The starting design is a 94-residue minibinder whose third strand pairs with a strand of its target, an NTF2 fold immunity protein domain-containing protein. Its first two strands lie against a target helix, and its third helix adds salt bridges.

Target sequence: MDKIEIAKNRLSNFIKAMNSWEKECNKIEEEDIDETEQFRLQKQMLTDIFSEYCTERKRQNGRPNTISYGAEGSFEYDPEEERIINTNECENKVLITTKREKPMQEEFIYTLLWKGGNWLLDSKKRYSRWKNKWEVVSL

Starting design: MKEEAEILLEALARELIAELGAGGIPVPEFEVFQDEEYNDDGDPLEIFHVLFRAERNGKKFHEHFYAENVFELLDEDAYEAIFEAVADKLKRLN

Computed backbone of the complex, before any changes:
């Protein structure tokens, strides 16, 4: 499998992991447990995902340092809705463009960096039709 | 002091909600609290929390911000990031 296909698989697996995390967060929220314990469980799972898939850059004001999730019909990561439409490779960087139709039409660019023998997610941009430009958003 | 930090976070949350309402955006519920975690050395770390929730049209979201230093949540750049994140989640509830 070439490096581009490995990068695409890394992104797809990250999207699946994040979707599963959002589903699990909702199950935990439905349980009658203390807010502190809910936070600890949700944070630990999210931190583990970012440790596996993402660069170690500090992400203040975003995941994994924010517990942010939707629910059925509004998941932020949905492997059944988000599809890869383009890839661009430049040295040790791959840019993967995705598109989704639901819950709203969105386009994203993910930046992956080749570090330590792995493609790691570094950043995410979303196209703003109002501003007609790509804006950085949290992973 | 703990109570002062919660008062400041509550004021921040109420300001954010007022700004959303002024923009015609349906407002979320919020909760502010603080708790204690322990680092790898067993030292207590005080964690300050503010979370926003909403449910509409059968959809819901959870946006939970936290910090060991409450002023990381209170600065202007943090406020703008929190506002943007919450507003974005509210859009997804359509």
């Amino acid at each position: 499998m070439d490096k581009i296909e490995i990068a695409k698989n890394r992104l797809s697996n990250f999207i699946k992991a994040m979707n599963s995390w959002e589903k699990e967060c909702n199950k935990i929220e439905e349980e009658d447990i203390d807010e502190t314990e809910q936070f600890r469980l949700q944070k630990q799972m999210l931190t583990d995902i970012f440790s596996e898939y993402c660069t170690e850059r500090k992400r203040q004001n975003g995941r994994p340092n924010t517990i942010s999730y939707g629910a059925e019909g509004s998941f932020e990561y949905d492997p059944e809705e988000e599809r890869i439409i383009n890839t661009n490779e430049c040295e040790n960087k791959v840019l993967i463009t995705t598109k989704r139709e639901k819950p709203m039409q969105e386009e994203f660019i993910y930046t992956l960096l080749w570090k330590g023998g792995n493609w790691l997610l570094d950043s995410k941009k979303r196209y703003s039709r109002w501003k007609n430009k790509w804006e950085v958003v949290s992973l | 002091m703990k109570e002062e930090a919660e008062i400041l976070l509550e004021a921040l949350a109420r300001e954010l909600i007022a700004e959303l309402g002024a923009g015609g955006i349906p407002v979320p519920e919020f909760e502010v609290f603080q708790d204690e975690e322990y680092n790898d050395d067993g030292d207590p770390l005080e964690i300050f929390h503010v979370l926003f929730r909403a449910e509409r049209n059968g959809k819901k979201f959870h946006e939970h911000f936290y910090a060991e230093n409450v002023f990381e949540l209170l600065d202007e750049d943090a406020y703008e990031a929190i506002f943007e994140a919450v507003a974005d989640k509210l859009k997804r509830l359509n």

All structures and binding changes here are computed, not measured. Each mutant edits the reference, meaning the best binder so far. Residues are the binder's unless marked as the target's.

Does R53K+H64M improve affinity? Arg53, on strand 2, grazes target Glu29; His64, on strand 3, rests against target Phe39 and Ile67.

Prediction: No, affinity drops sharply, and no reliable binding pose emerges. Losing the histidine ring may matter, but either edit could be responsible.

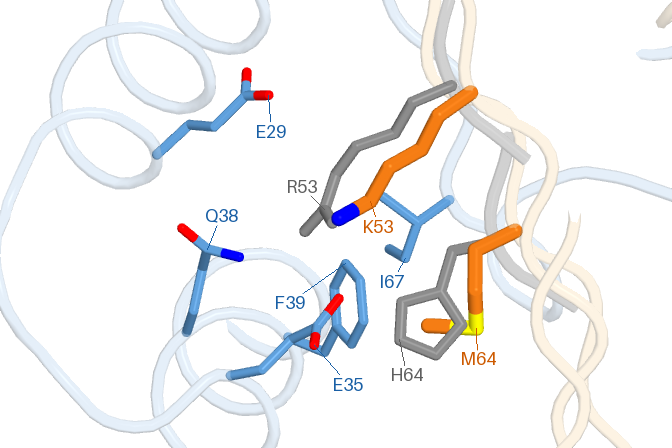
R53K+H64M near target Glu29, Phe39 and Ile67, with old side chains gray, new ones orange and target residues blue. These views use one predicted model apiece and draw its polar contacts as dashes; the discussion ignores those that don't recur across predictions.

Is Y66F+A81N the better binder? Tyr66, on strand 3, nestles among target Phe39, Lys43, Asn65, Thr66 and Ile67 and hydrogen-bonds to target Pro64's backbone. Ala81, on helix 3, touches target Asn61.

Prediction: Yes, better, and it becomes the reference. Both positions keep their packing, and Lys60 gains a salt bridge to target Glu29. The tyrosine hydroxyl seems dispensable, though neither edit can be credited alone.

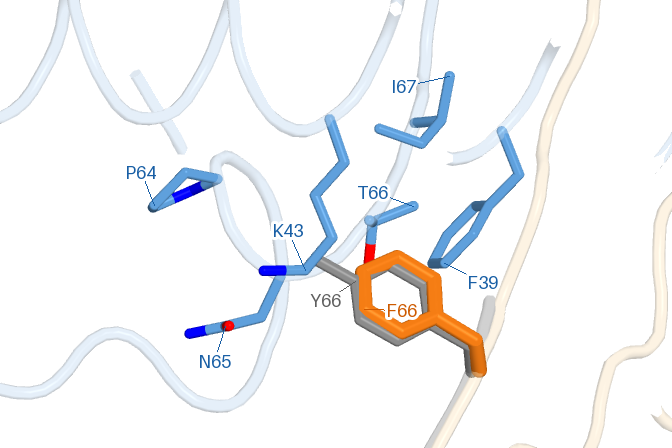
Y66F among target Phe39, Lys43, Pro64 and Ile67.

What is expected of R53E, which reverses the charge of an arginine just brushing target Glu29?

Prediction: Binding is likely much impaired, with no dependable pose. Repulsion between the glutamates is plausible, but so faint a contact hardly explains so large a loss.

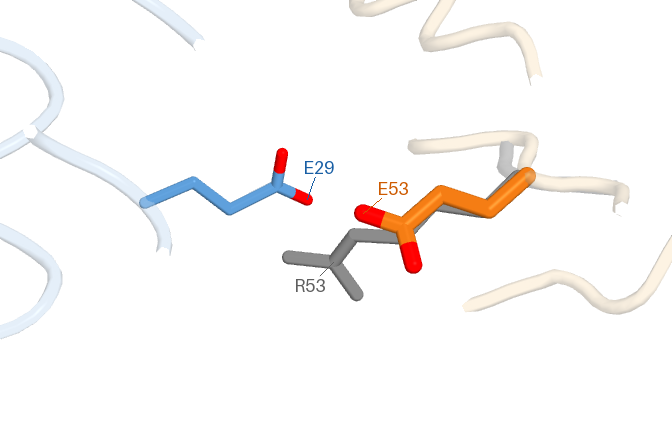
R53E beside target Glu29.

Could you tell me whether H62Y improves affinity? His62, on strand 3, holds target Tyr69 through packing, backbone pairing and another hydrogen bond.

Prediction: No, affinity is steady, so the reference stays. Tyr62 keeps the pairing, reaches target Glu29 and Ile67, and trades the other hydrogen bond for one to target Gln38. Gains and losses may cancel.

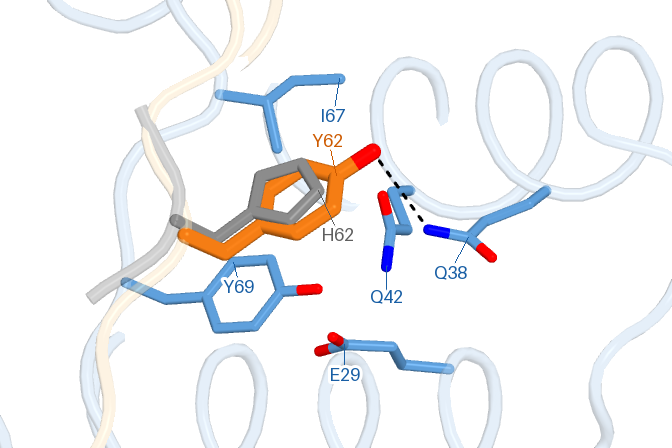
H62Y among target Glu29, Gln38, Ile67 and Tyr69.

Is F33Y+F66M the better binder? Phe33, on strand 1, leans on target Glu35, while Phe66 fills the patch around target Phe39 and Ile67.

Prediction: No, far worse, and the mutant cannot be placed with confidence. Flexible methionine may replace a flat ring poorly, though this pair does not separate the edits.

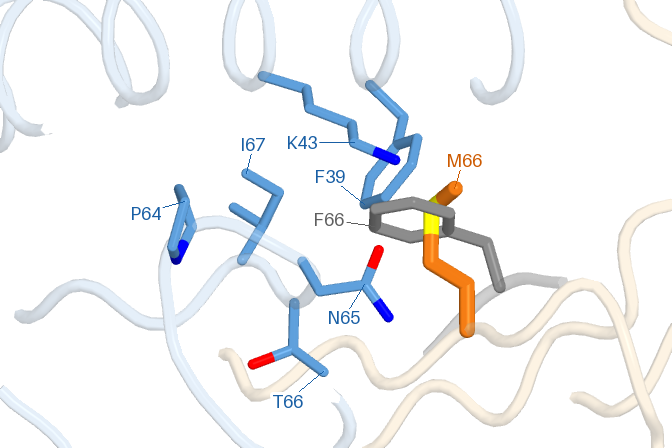
F66M among target Phe39, Lys43 and Ile67.

How should D35S+H62Y compare with the reference? Asp35, on strand 1, touches and hydrogen-bonds to target Thr36; His62 sits against target Tyr69.

Prediction: Likely improved, and both edits carry forward. Ser35 keeps the packing without the hydrogen bond, Tyr62 repeats its earlier contacts, and Glu37 gains a salt bridge to target Arg40. Since H62Y alone is neutral, D35S appears to make the difference, at least alongside Tyr62, perhaps by letting Glu37 settle against the target helix.

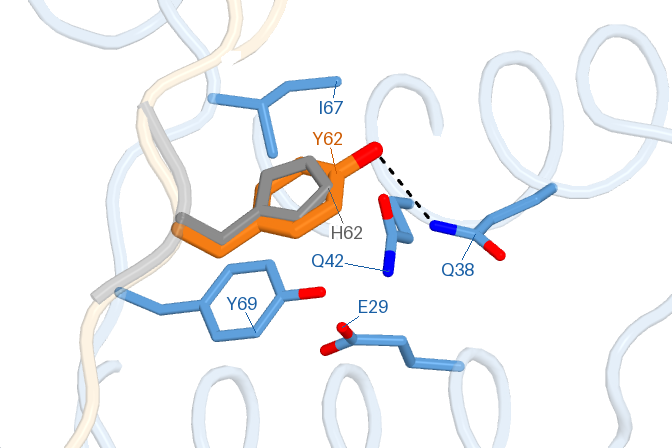
H62Y beside target Glu29, Gln38 and Tyr69.

Does F33Y alone improve affinity, adding a hydroxyl to the ring against target Glu35?

Prediction: No, affinity holds steady, and the edit is not kept. The ring still meets target Glu35, although Lys60 loses its salt bridge. This tolerance points to F66M as the earlier problem, albeit in a different background.

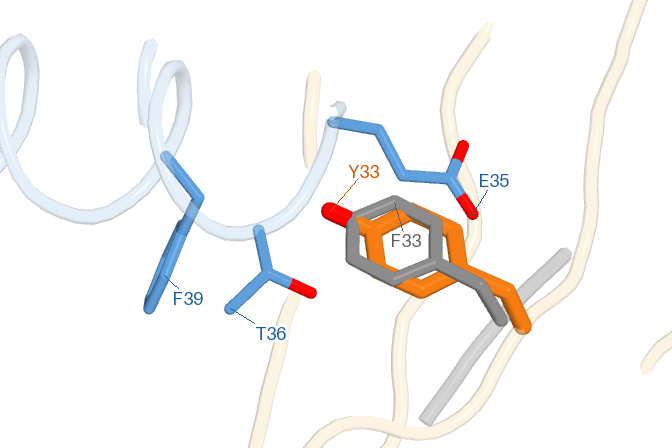
F33Y near target Glu35, Thr36 and Phe39.

Is F33L+D88E the better binder? Phe33 contacts target Glu35, and Asp88, on helix 3, forms a salt bridge with target Arg126.

Prediction: No, worse. Glu88 preserves the bridge, but Leu33 only skims target Glu35 and Thr36. Reduced packing is a plausible cause, though D88E may contribute.

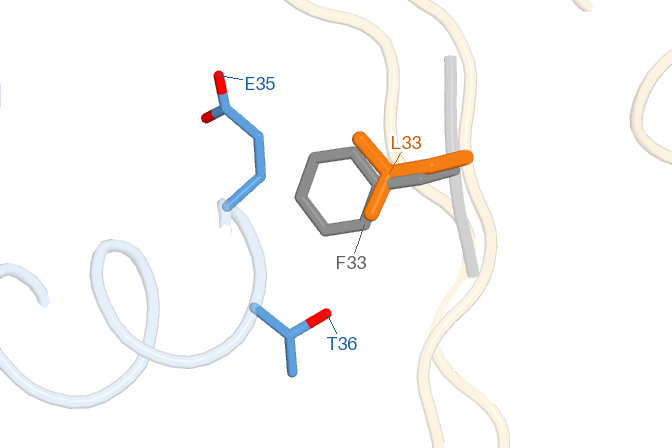
F33L beside target Glu35 and Thr36.

What is expected of H64R? His64 lies against target Phe39 and Ile67, pairing its backbone with the latter.

Prediction: Binding is likely much impaired. Arg64 retains those contacts and adds a salt bridge to target Glu35, yet strand 1 loses contacts with target Thr36 and Arg40. The longer side chain may nudge that strand away from the target helix.

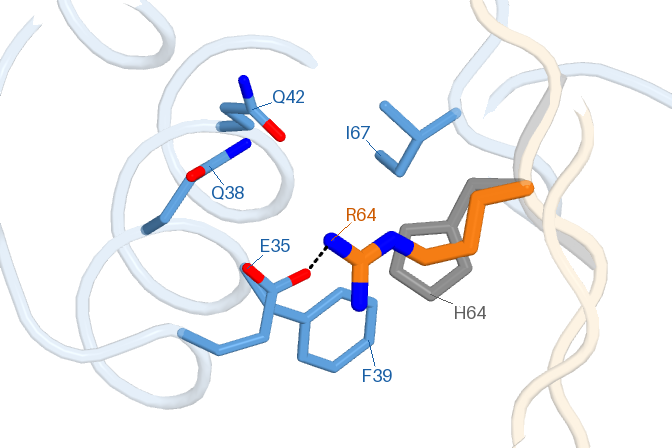
H64R among target Glu35, Phe39 and Ile67.

Would F33Q+R53K improve affinity? Phe33 rests on target Glu35, and in this reference Arg53 forms a salt bridge with target Glu29.

Prediction: No, affinity drops. Gln33 touches and hydrogen-bonds to target Glu35, but neither Lys53 nor Lys60 bridges to target Glu29. The new bond probably cannot repay the loss of the ring, the bridges or both.

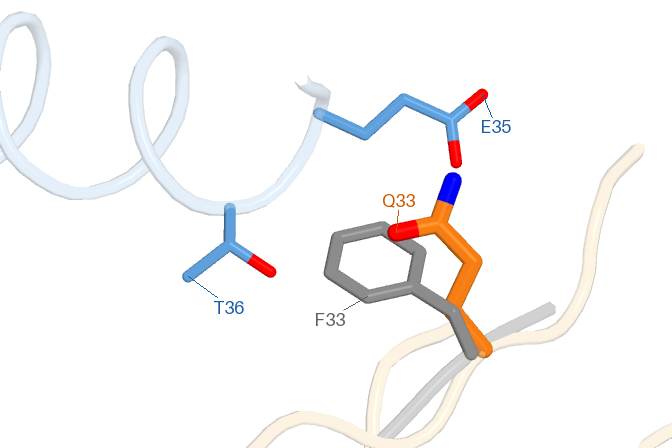
F33Q beside target Glu35 and Thr36.

Is F65M+K89Y the better binder? Phe65, on strand 3, contacts target Thr66; Lys89, on helix 3, pairs its charge with target Glu76.

Prediction: No, far worse. Met65 scarcely reaches target Thr66, and Tyr89 makes only glancing contacts around target Glu76. Lost packing and lost charge pairing may both count.

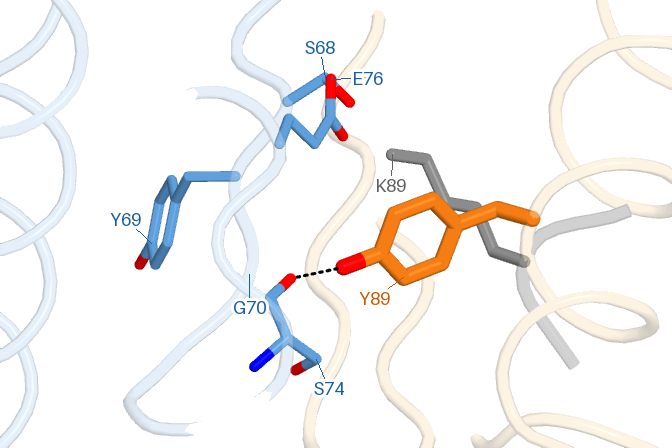
K89Y near target Tyr69, Ser74 and Glu76.

How should H64Y+K89E fare? His64 sits against target Phe39 and Ile67, and Lys89 bridges to target Glu76.

Prediction: Binding is likely much impaired, with no trustworthy pose. Tyrosine may be too bulky here, and Glu89 may repel target Glu76; either could suffice.

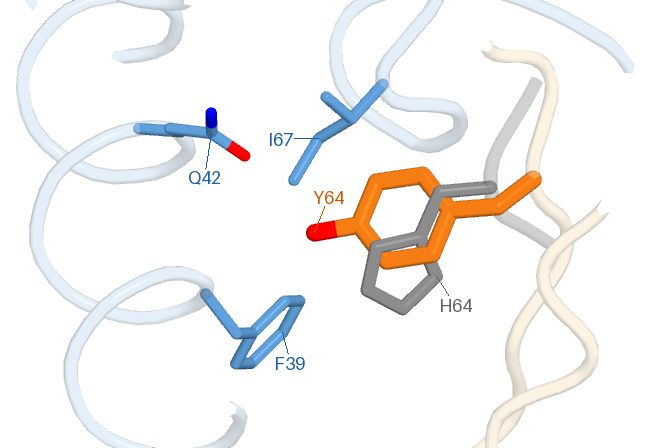
H64Y laid onto the reference pose, near target Phe39, Gln42 and Ile67.

Does H49T+F66I improve affinity? His49, on strand 2, touches target Phe39, as does Phe66 within its broader patch.

Prediction: No, affinity falls steeply, and the binder's placement is uncertain. Two smaller, branched side chains probably cannot cover target Phe39 as the rings do.

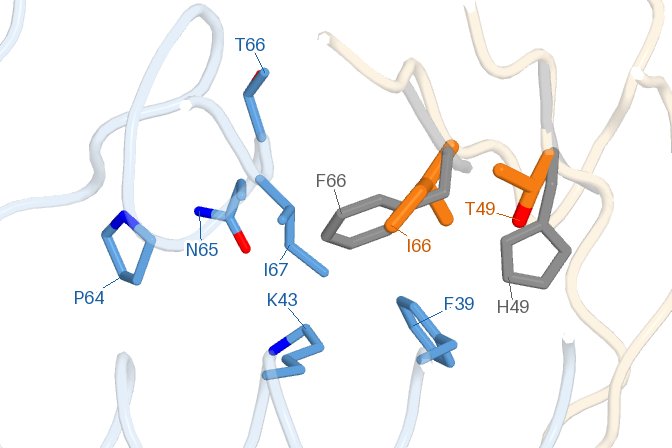
H49T+F66I laid onto the reference pose, near target Phe39, Lys43 and Ile67.

Is F61Q the better binder? Phe61, on strand 3, makes only faint contact with target Tyr69 and Gly70.

Prediction: Yes, better, and it becomes the reference. Gln61 hydrogen-bonds to target Glu76 and the backbone of target Tyr69, while Arg92 gains bonds to the target backbone at Ser74 and Phe75. An amide seems to suit this polar spot better than an underused ring.

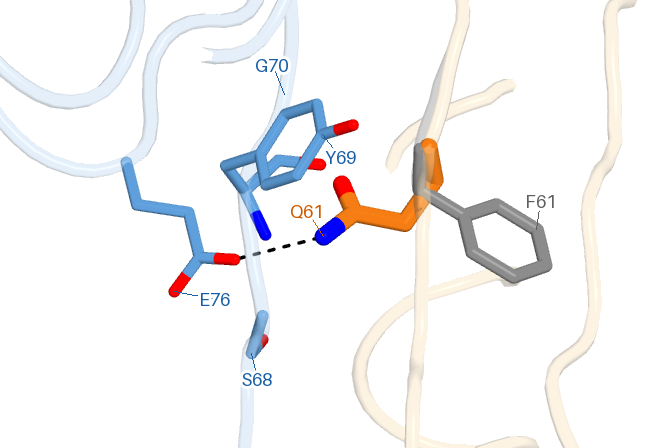
F61Q among target Tyr69, Gly70 and Glu76.

What is expected of H64Q, which replaces the ring lying against target Phe39 and Ile67?

Prediction: Binding is likely much impaired. Gln64 keeps the backbone pairing but loses the packing, and strand 1 loses contacts with target Arg40. Taken with the other replacements here, this suggests that histidine's compact ring fits unusually well.

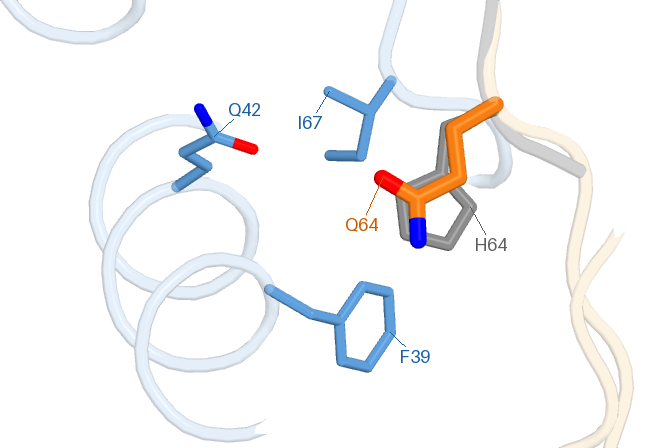
H64Q near target Phe39, Gln42 and Ile67.

Could you tell me whether F33N+E36I improves affinity? On strand 1, Phe33 meets target Glu35, and the backbone of Glu36 hydrogen-bonds to target Arg40.

Prediction: No, affinity drops sharply, leaving no convincing pose. Losing the ring may loosen this strand's hold, but the effect of E36I cannot be separated.

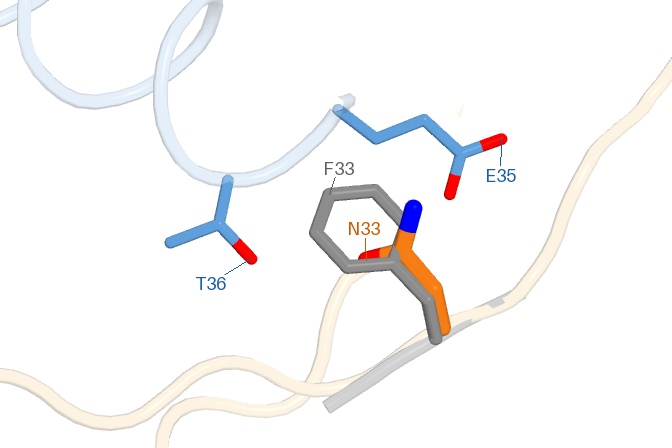
F33N laid onto the reference pose, beside target Glu35 and Thr36.

The best design overall carries D35S+F61Q+H62Y+Y66F+A81N. It is predicted to bind far better than the start, with a confidently modelled interface.

Final design: MKEEAEILLEALARELIAELGAGGIPVPEFEVFQSEEYNDDGDPLEIFHVLFRAERNGKKQYEHFFAENVFELLDEDAYENIFEAVADKLKRLN

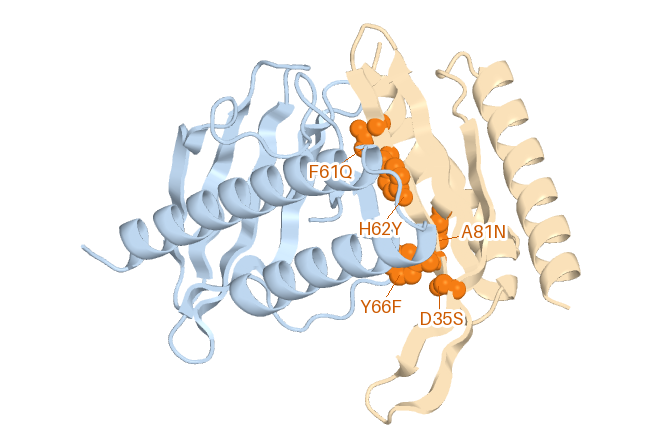
The final complex, with the target pale blue, the binder pale orange and side chains that differ from the start as orange spheres.

What does this target want from a binder? The predictions favor backbone pairing from positions 62 and 64 to target Tyr69 and Ile67, with the rings of His49, His64 and Phe66 gathered around target Phe39. They favor glutamine at 61 for hydrogen bonding, phenylalanine or tyrosine at 33, and serine at 35 alongside tyrosine at 62. Around this core, Glu37, Arg53, Asp88 and Lys89 complement target Arg40, Glu29, Arg126 and Glu76, respectively.

The predictions argue against replacing His64, even to gain a salt bridge, and against an acid at 53. With less certainty, because those edits come in pairs, they also discourage removing the rings at 33, 49, 65 and 66, swapping Arg53 for lysine, or giving up the positive charge at 89.